A surface that mixes exposed hydrophobic side chains with carboxylates poses a double problem: a binder has to cover the oily part without stranding the charges beside it, cut off from water and lacking a partner. Our target, an acyl carrier protein from Alphaproteobacteria, presented such a site, mostly on helices.

Target sequence: MNMDTVSERMSRVMAAKMQVAPDRITSSARLDELGATSIDMVETIMALEDEFKVEIPDAAAEKFHTVGDVEAFLSSRERMKRESSETAPGPNLAR

Starting nanobody (VHH): DVQLQASGGGSVQAGGSLRLSCVASQNIARFRLTGWYRQVPGSQRERVALIYRGTPLYAGSVEGRFTISRDNAKNSIYLQMNNLKPEDSAVYYCRAKSKNDYWGQGTQVTVSS

Computed backbone of the complex, before any changes:
């Protein structure tokens, strides 16, 4: 059972792929100020896709400017997964 | 299942040039990312040059000296390495990734001062 939050999982991937200290990965931190080059960002995006089992379309990635932007995208996708796994009660309408 | 065969490594004097080749067993146009990484023993593998959706991207340490290219008709990825330096000595690995992640076996580059 993975108990880590979206932020914790995202930050671990970003720290590893961008080679930055985890405490620099705050919601307001700008991706370009973390020292991420275009090559680093491509690898980070693909690693996040692997970690969260999602596709990050280029159109979405182009809008990522801060860590918070990335977190918001991933949180939305994880919310959709959680809501899908919380299936409504079966056909028992007496409830 | 995709296999990647890297070649073209060798020994060269500083200031020299080498051209690496990587031949894929399948159509490389399907991969979102193709490119080259390198590793010195005891260190982490580092990014060298990548093609992401057709756009070449370079590590700062090689920009202006290395050129990555791709020939889809030959299922091949190339790395032209000019003005080589001793710190470029490493095993160079090619990579092709979309959902799955494939790596070549590596080719040694040794640059003598």
């Amino acid at each position: 059972m993975n108990m880590d939050t979206v932020s914790e999982r995202m930050s671990r991937v970003m720290a590893a792929k961008m080679q930055v200290a985890p405490d620099r990965i705050t919601s307001s931190a700008r991706l370009d100020e973390l020292g991420a080059t275009s090559i680093d960002m491509v690898e980070t995006i693909m690693a996040l896709e692997d970690e969260f089992k999602v596709e990050i379309p280029d159109a979405a990635a182009e809008k990522f400017h801060t860590v918070g932007d990335v977190e918001a995208f991933l949180s939305s996708r994880e919310r959709m997964k959680r809501e899908s796994s919380e299936t409504a009660p079966g056909p028992n309408l007496a409830r | 299942d995709v296999q990647l065969q890297a070649s073209g490594g060798g020994s060269v004097q500083a200031g020299g040039s080498l051209r690496l080749s990587c031949v894929a067993s399948q159509n490389i146009a399907r991969f979102r990312l193709t490119g080259w990484y390198r590793q010195v023993p005891g260190s982490q593998r580092e990014r060298v040059a990548l093609i992401y959706r057709g756009t070449p991207l370079y590590a700062g340490s090689v920009e202006g000296r290395f050129t990555i290219s791709r020939d889809n008709a030959k299922n091949s990825i190339y790395l032209q390495m000019n003005n080589l330096k001793p710190e470029d000595s490493a095993v160079y690995y090619c990579r092709a990734k979309s959902k799955n992640d494939y790596w070549g076996q590596g080719t040694q580059v040794t640059v003598s001062s």

None of these binders was made or assayed, so every structure and binding effect is a prediction. Numbering is sequential along each chain and follows no antibody scheme.

In the starting model, the binder's Leu33, Leu50, Tyr52 and Leu57 covered a patch formed by target Ile39, Val42 and Met46. Around it, binder arginines and a lysine paired with target Asp40, Glu43, Glu49, Asp50 and Asp58. Each mutant was built on the running best, initially this design.

## Mutant 1

We begin with binder Leu50 to Met and Arg53 to Lys, both in CDR2. The leucine had rested on target Ile39, and the arginine had lain against target Asp58 in a salt bridge. The pair was predicted to be advantageous and became the running best. Met50 reached target Val42 and Glu43 as well as Ile39, while Lys53 kept the bridge. Methionine's longer, flexible chain plausibly fitted better, although binder Leu57 lost touch with Val42.

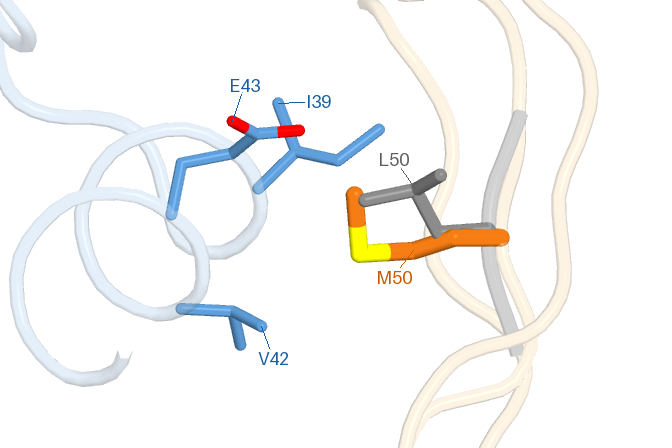
Leu50 to Met, with the old side chain gray, the new one orange, and target Ile39, Val42 and Glu43 blue. Only one of the repeated predictions is pictured each time, with dashes for its possible hydrogen bonds; the text counts only contacts that most of the models share.

## Mutant 2

Next came Tyr52 to Asp in CDR2 and Lys97 to Arg in CDR3. The tyrosine had covered target Val42 and Met46; the lysine had touched Met46 and paired with target Asp50. This was predicted to be severely damaging, and the binder could not be placed reliably. A carboxylate facing a hydrophobic patch on an acidic protein seemed the likelier culprit.

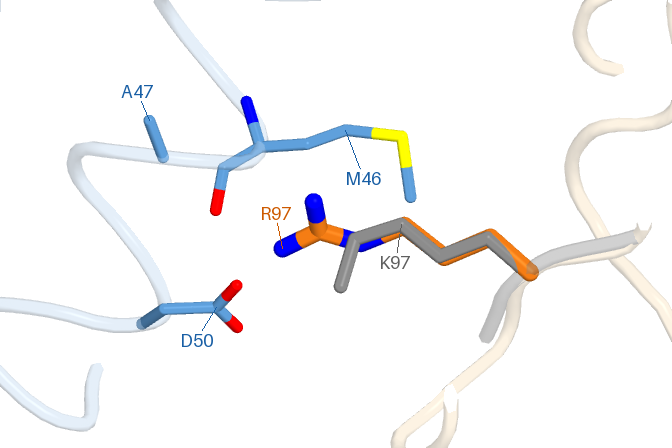
Lys97 to Arg, laid onto the earlier design's pose, near target Met46, Ala47 and Asp50.

## Mutant 3

Leu33 to Phe, in CDR1, accompanied Tyr52 to Leu. Both old residues had touched target Met46, and the tyrosine also Val42. The exchange was predicted to be very damaging. Phe33 touched both target residues, but Leu52 reached only Val42. Apparently a ring at binder position 33 could not replace one at 52.

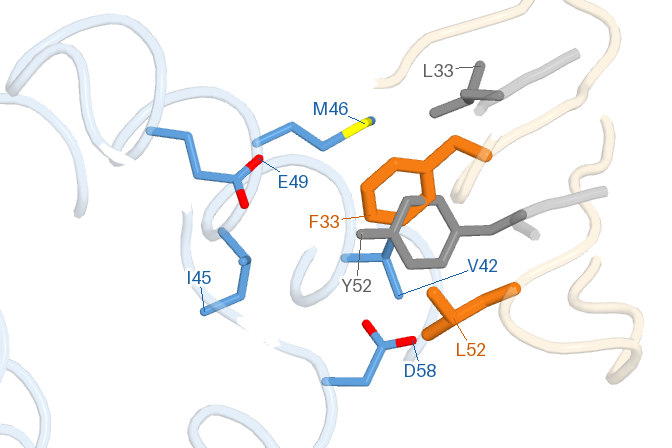
Tyr52 to Leu and Leu33 to Phe, with target Val42, Ile45 and Met46.

## Mutant 4

Arg32 to His changed a CDR1 residue that now leaned on target Met46 and paired with Glu49, while Met50 to Leu changed the one spanning target Ile39, Val42 and Glu43. Together they were predicted to be damaging. His32 found no lasting partner, and Leu50 held only Ile39. Histidine, short and mostly neutral, probably could not supply the charge, though either loss could have mattered.

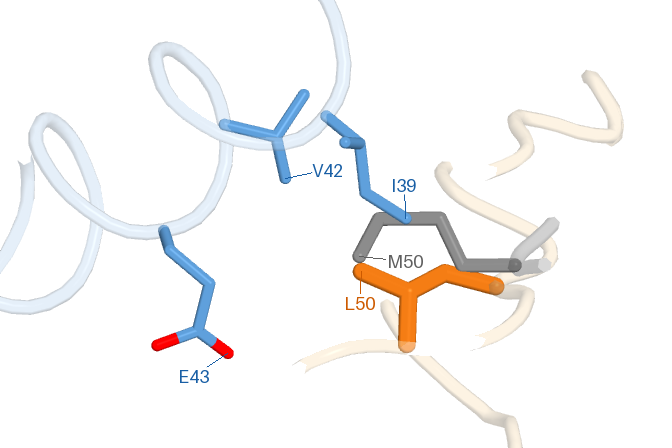
Met50 to Leu beside target Ile39, Val42 and Glu43.

## Mutant 5

Met50 to Phe put a ring over those same target residues, and Ser98 to Met replaced a CDR3 residue that just grazed target Met46. The predicted effect was damaging. Phe50 kept Ile39 and Val42 but lost Glu43, and Met98 made no stable contact. A rigid ring may have followed this surface less well than methionine.

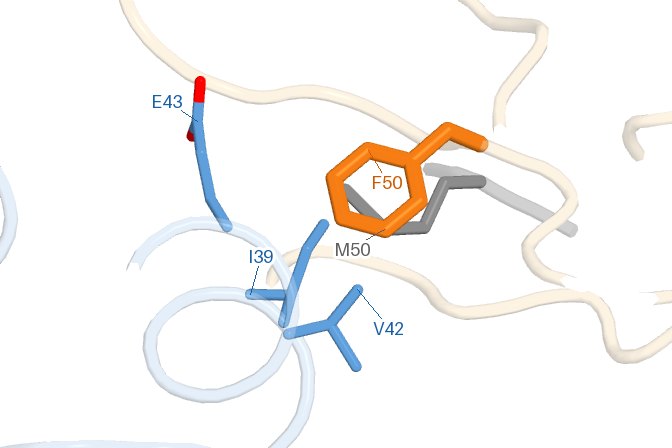
Met50 to Phe against target Ile39, Val42 and Glu43.

## Mutant 6

Here the binder took Tyr58 to Phe, in CDR2 at the fringe of target Ile39, and Arg95 to Lys, in CDR3 at a salt bridge with target Glu43. This mutant was predicted to be damaging. Both contacts survived amid small rearrangements elsewhere, leaving no clear explanation. Perhaps arginine's broad guanidinium group held the carboxylate better than lysine's amine.

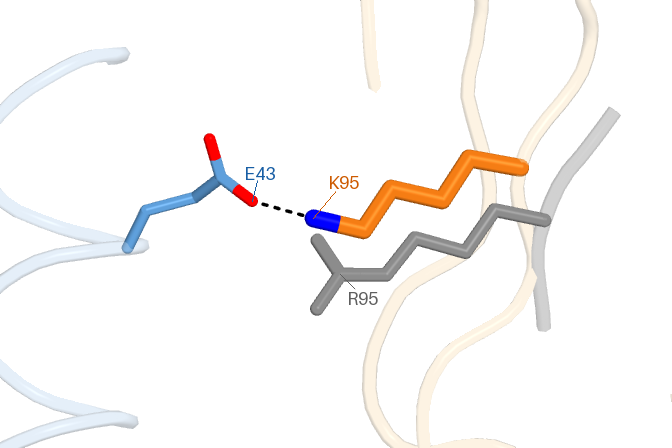
Arg95 to Lys opposite target Glu43.

## Mutant 7

Tyr58 to Asn and Arg95 to Trp revisited that glancing contact with target Ile39 and the bridge to target Glu43. These substitutions were predicted to be deeply damaging, and no dependable binding arrangement emerged. A bulky, neutral indole presumably deprived Glu43 of a partner and may have crowded its neighbours.

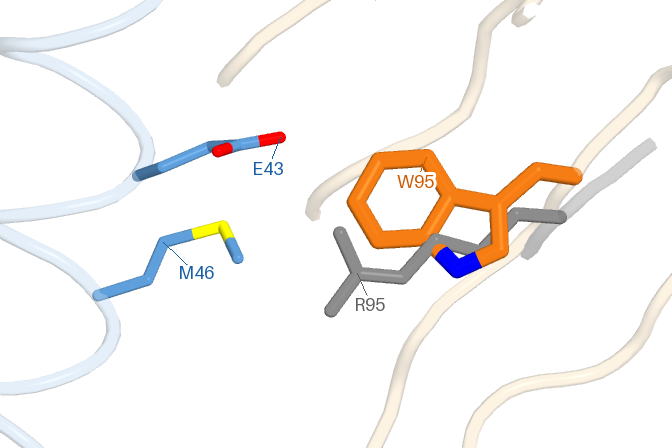
Arg95 to Trp, with target Glu43 and Met46.

## Mutant 8

Within CDR2, Tyr52 to Thr came with Leu57 to Arg. The tyrosine had covered target Val42 and Met46, the leucine target Ser38 and Ile39. The combination was predicted to be damaging. Both new residues touched only Val42. Thinner coverage of the patch likely outweighed a new bridge from binder Arg32 to target Asp50.

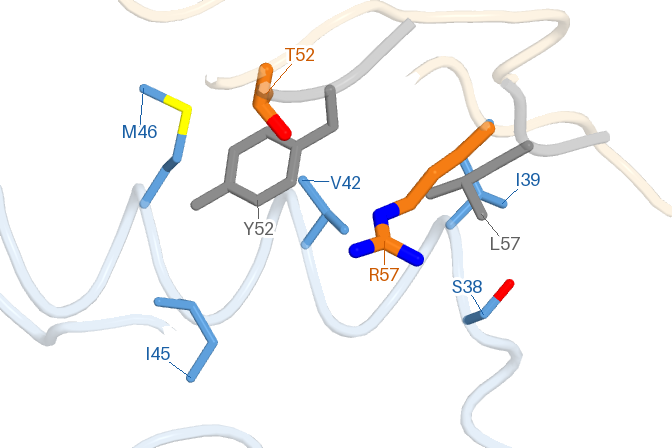
Leu57 to Arg and Tyr52 to Thr, with target Ser38, Ile39, Val42 and Met46.

## Mutant 9

Leu57 to Glu altered the contact with target Ser38 and Ile39, and Arg95 to Ile the pairing with target Glu43. The result was predicted to be highly damaging. Glu57 hydrogen-bonded to Ser38 and still touched Ile39, but Ile95 engaged nothing consistently. The binder shifted, and its framework residues Tyr37 and Arg47 stopped lying against Glu43, suggesting that Arg95 had helped anchor the whole cluster.

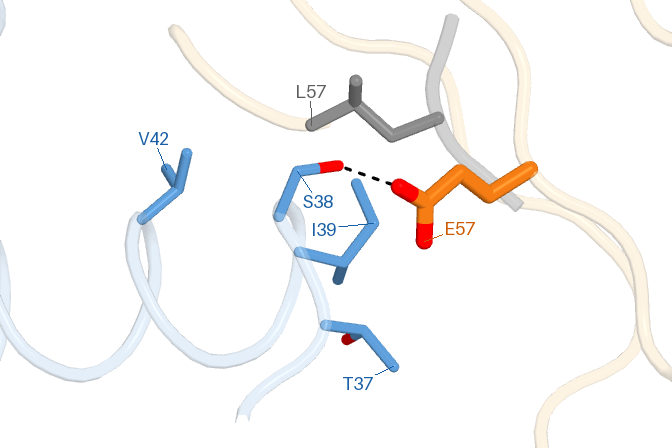
Leu57 to Glu near target Ser38, Ile39 and Val42.

## Mutant 10

In CDR1, Arg32 to Leu joined Leu33 to Val. Both originals had touched target Met46, and the arginine had bridged to target Glu49. The changes were predicted to be damaging. Val33 stayed on Met46, but Leu32 disengaged; binder Tyr52 also lost Met46, and binder Arg47 its bridge to target Glu43. Lost charge pairing and looser packing may both have contributed.

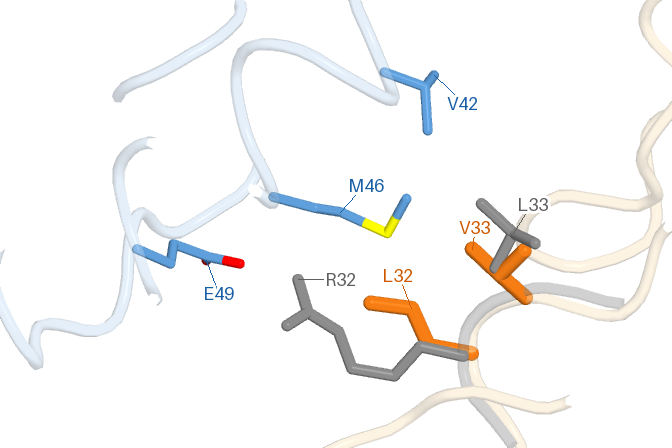
Leu33 to Val and Arg32 to Leu, with target Val42, Met46 and Glu49.

## Mutant 11

Now consider Leu33 to Met, where the binder met target Met46, and Tyr58 to Val, where it brushed target Ile39. Predicted to be advantageous, both were carried into the new running best. The contacts were unchanged and did not explain the gain. A flexible methionine may simply have settled more comfortably against Met46.

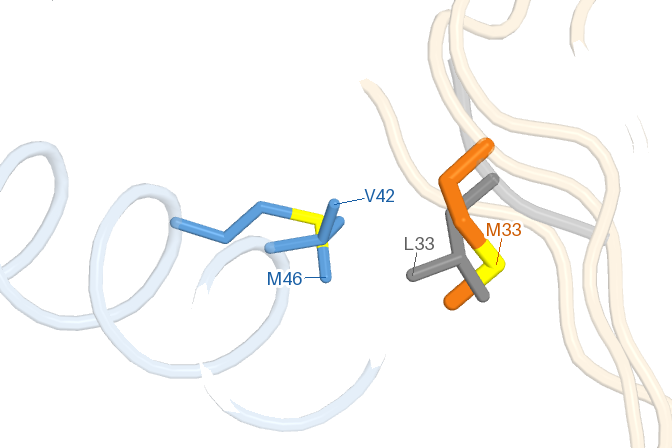
Leu33 to Met beside target Val42 and Met46.

## Mutant 12

Tyr52 to Gly and Val58 to Gly followed, the first over target Val42 and Met46, the second at the edge of target Ile39. They were predicted to be severely damaging, and the model gave no trustworthy complex. Two glycines probably uncovered the patch and made CDR2 floppier.

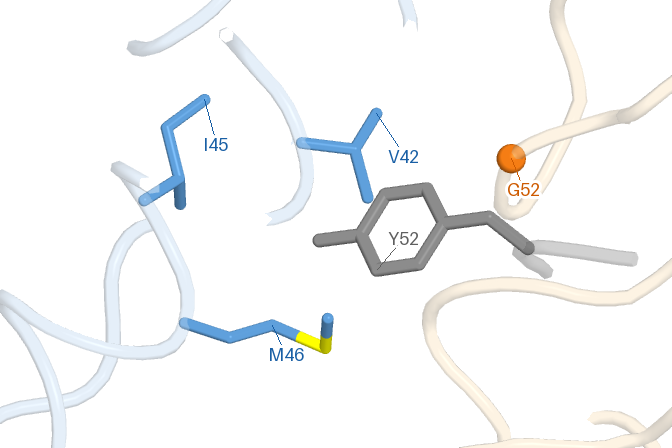
Tyr52 to Gly, with target Val42, Ile45 and Met46.

## Mutant 13

Arg32 to Gly replaced the partner of target Glu49, and Tyr52 to Phe took the hydroxyl off the ring covering target Val42 and Met46. The predicted effect was strongly damaging. Phe52 kept both contacts, whereas Gly32 held none. That pointed toward the lost salt bridge or a looser CDR1, without excluding a role for the hydroxyl.

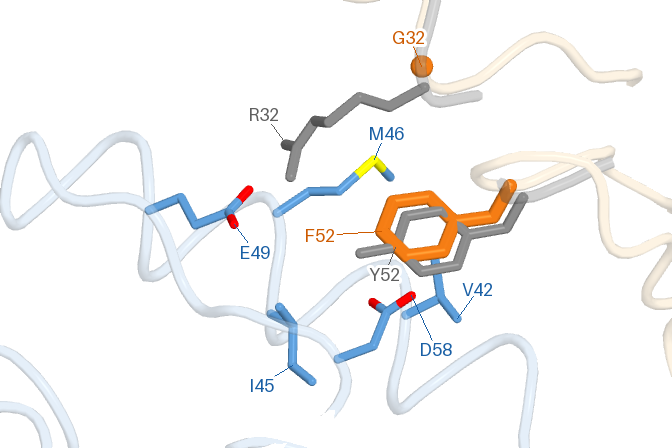
Tyr52 to Phe and Arg32 to Gly, with target Val42, Met46 and Glu49.

## Mutant 14

Val58 to Tyr restored the original residue near target Ile39, and Lys97 to Arg changed the side chain meeting target Met46 and Asp50. This pair was predicted to be tolerated, making little difference, and the running best stood. Arg97 kept those contacts, adding a bridge to target Glu49 and a hydrogen bond to the Met46 backbone. Possibly offsetting this, binder Asp101 approached the like-charged Asp50, and target Glu43 lost its bridge to binder Arg47 and its contact with binder Met50.

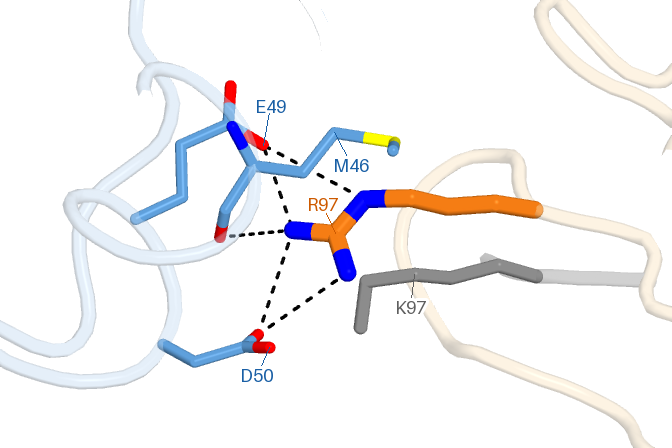
Lys97 to Arg among target Met46, Glu49 and Asp50.

## Mutant 15

Leu57 to Phe and Lys97 to Tyr placed rings where leucine had touched target Ser38 and Ile39, and lysine target Met46 and Asp50. They were predicted to be damaging. Phe57 added target Val42, and binder Arg32 and Lys53 gained salt bridges. Tyr97 kept both neighbours but offered Asp50 a neutral hydrogen bond in place of a charge, which may have been the greater cost.

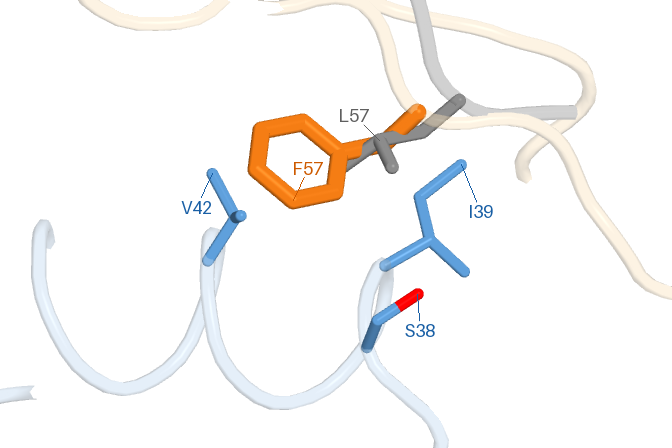
Leu57 to Phe against target Ser38, Ile39 and Val42.

## Mutant 16

Arg32 to Lys changed the residue bridging to target Glu49, and Ser98 to Asp one with no regular target contact. The mutant was predicted to be advantageous and took over as the running best. Lys32 kept the bridge and also lay against target Met46, while Asp98 stayed unengaged. Lysine's hydrocarbon stem and charged tip may have suited this boundary, though an indirect contribution from Asp98 remained possible.

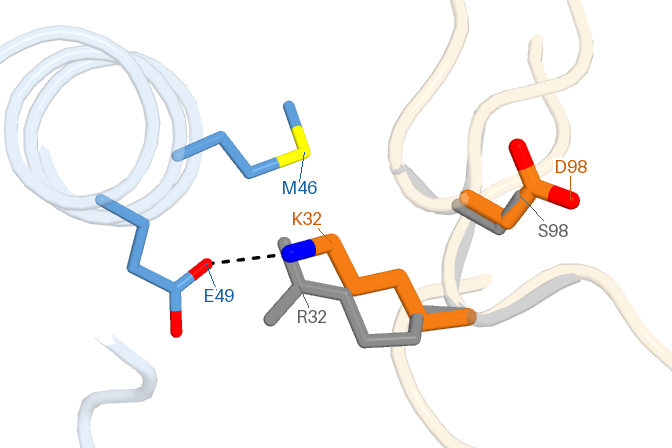
Arg32 to Lys and Ser98 to Asp, with target Met46 and Glu49.

## Mutant 17

In CDR2, Lys53 to Thr replaced the salt-bridge partner of target Asp58, and Ala59 to Val enlarged a residue that skimmed target Ile39. The outcome was predicted to be damaging. Thr53 touched and hydrogen-bonded to Asp58, and Val59 remained peripheral. Again, a neutral hydroxyl seemed a poor replacement for a positive charge.

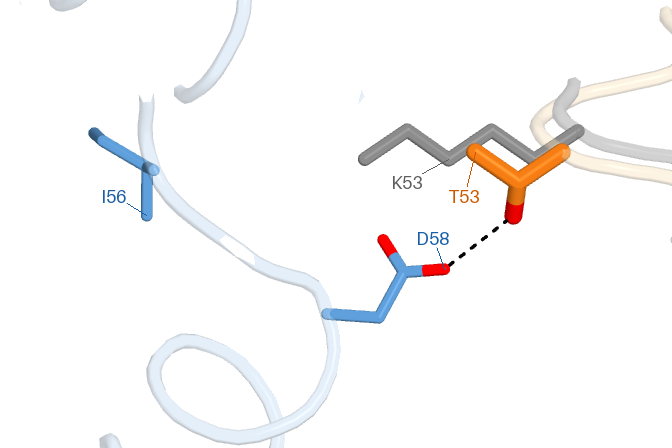
Lys53 to Thr near target Ile56 and Asp58.

## What the predictions favored

The overall best was mutant 16, predicted to be strongly advantageous relative to the start. It carried Arg32 to Lys, Leu33 to Met, Leu50 to Met, Arg53 to Lys, Tyr58 to Val and Ser98 to Asp.

Final sequence: DVQLQASGGGSVQAGGSLRLSCVASQNIARFKMTGWYRQVPGSQRERVAMIYKGTPLVAGSVEGRFTISRDNAKNSIYLQMNNLKPEDSAVYYCRAKDKNDYWGQGTQVTVSS

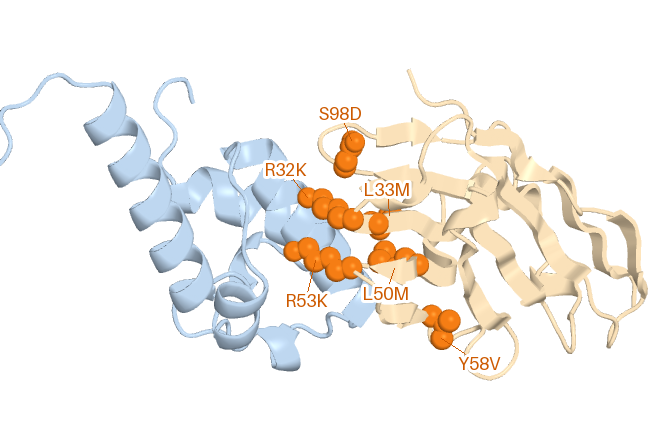
The final complex, with the target pale blue, the binder pale orange and side chains that differ from the start as orange spheres.

Because substitutions always came in pairs, lessons about single positions remained inferences. Over target Ile39, Val42 and Met46, the predictions favored close hydrophobic cover: flexible methionines at binder positions 33 and 50, tyrosine at 52 and leucine at 57. Binder positions 58 and 98 made little direct contact.

Around that patch, they favored positive partners for the target's acids: lysine at binder position 32 for Glu49, lysine at 53 for Asp58, arginine at 95 for Glu43, and lysine or arginine at 97 for Asp50. The binder's Tyr37 and Arg47, never varied, completed the network around target Glu43 and Asp40.

The predictions went against mutants that shrank Tyr52, put glycines in the contacting loops or neutralized one of those positive residues, even when new contacts appeared. What they preferred was a binder that covered the oily centre and kept a positive charge within reach of each surrounding carboxylate.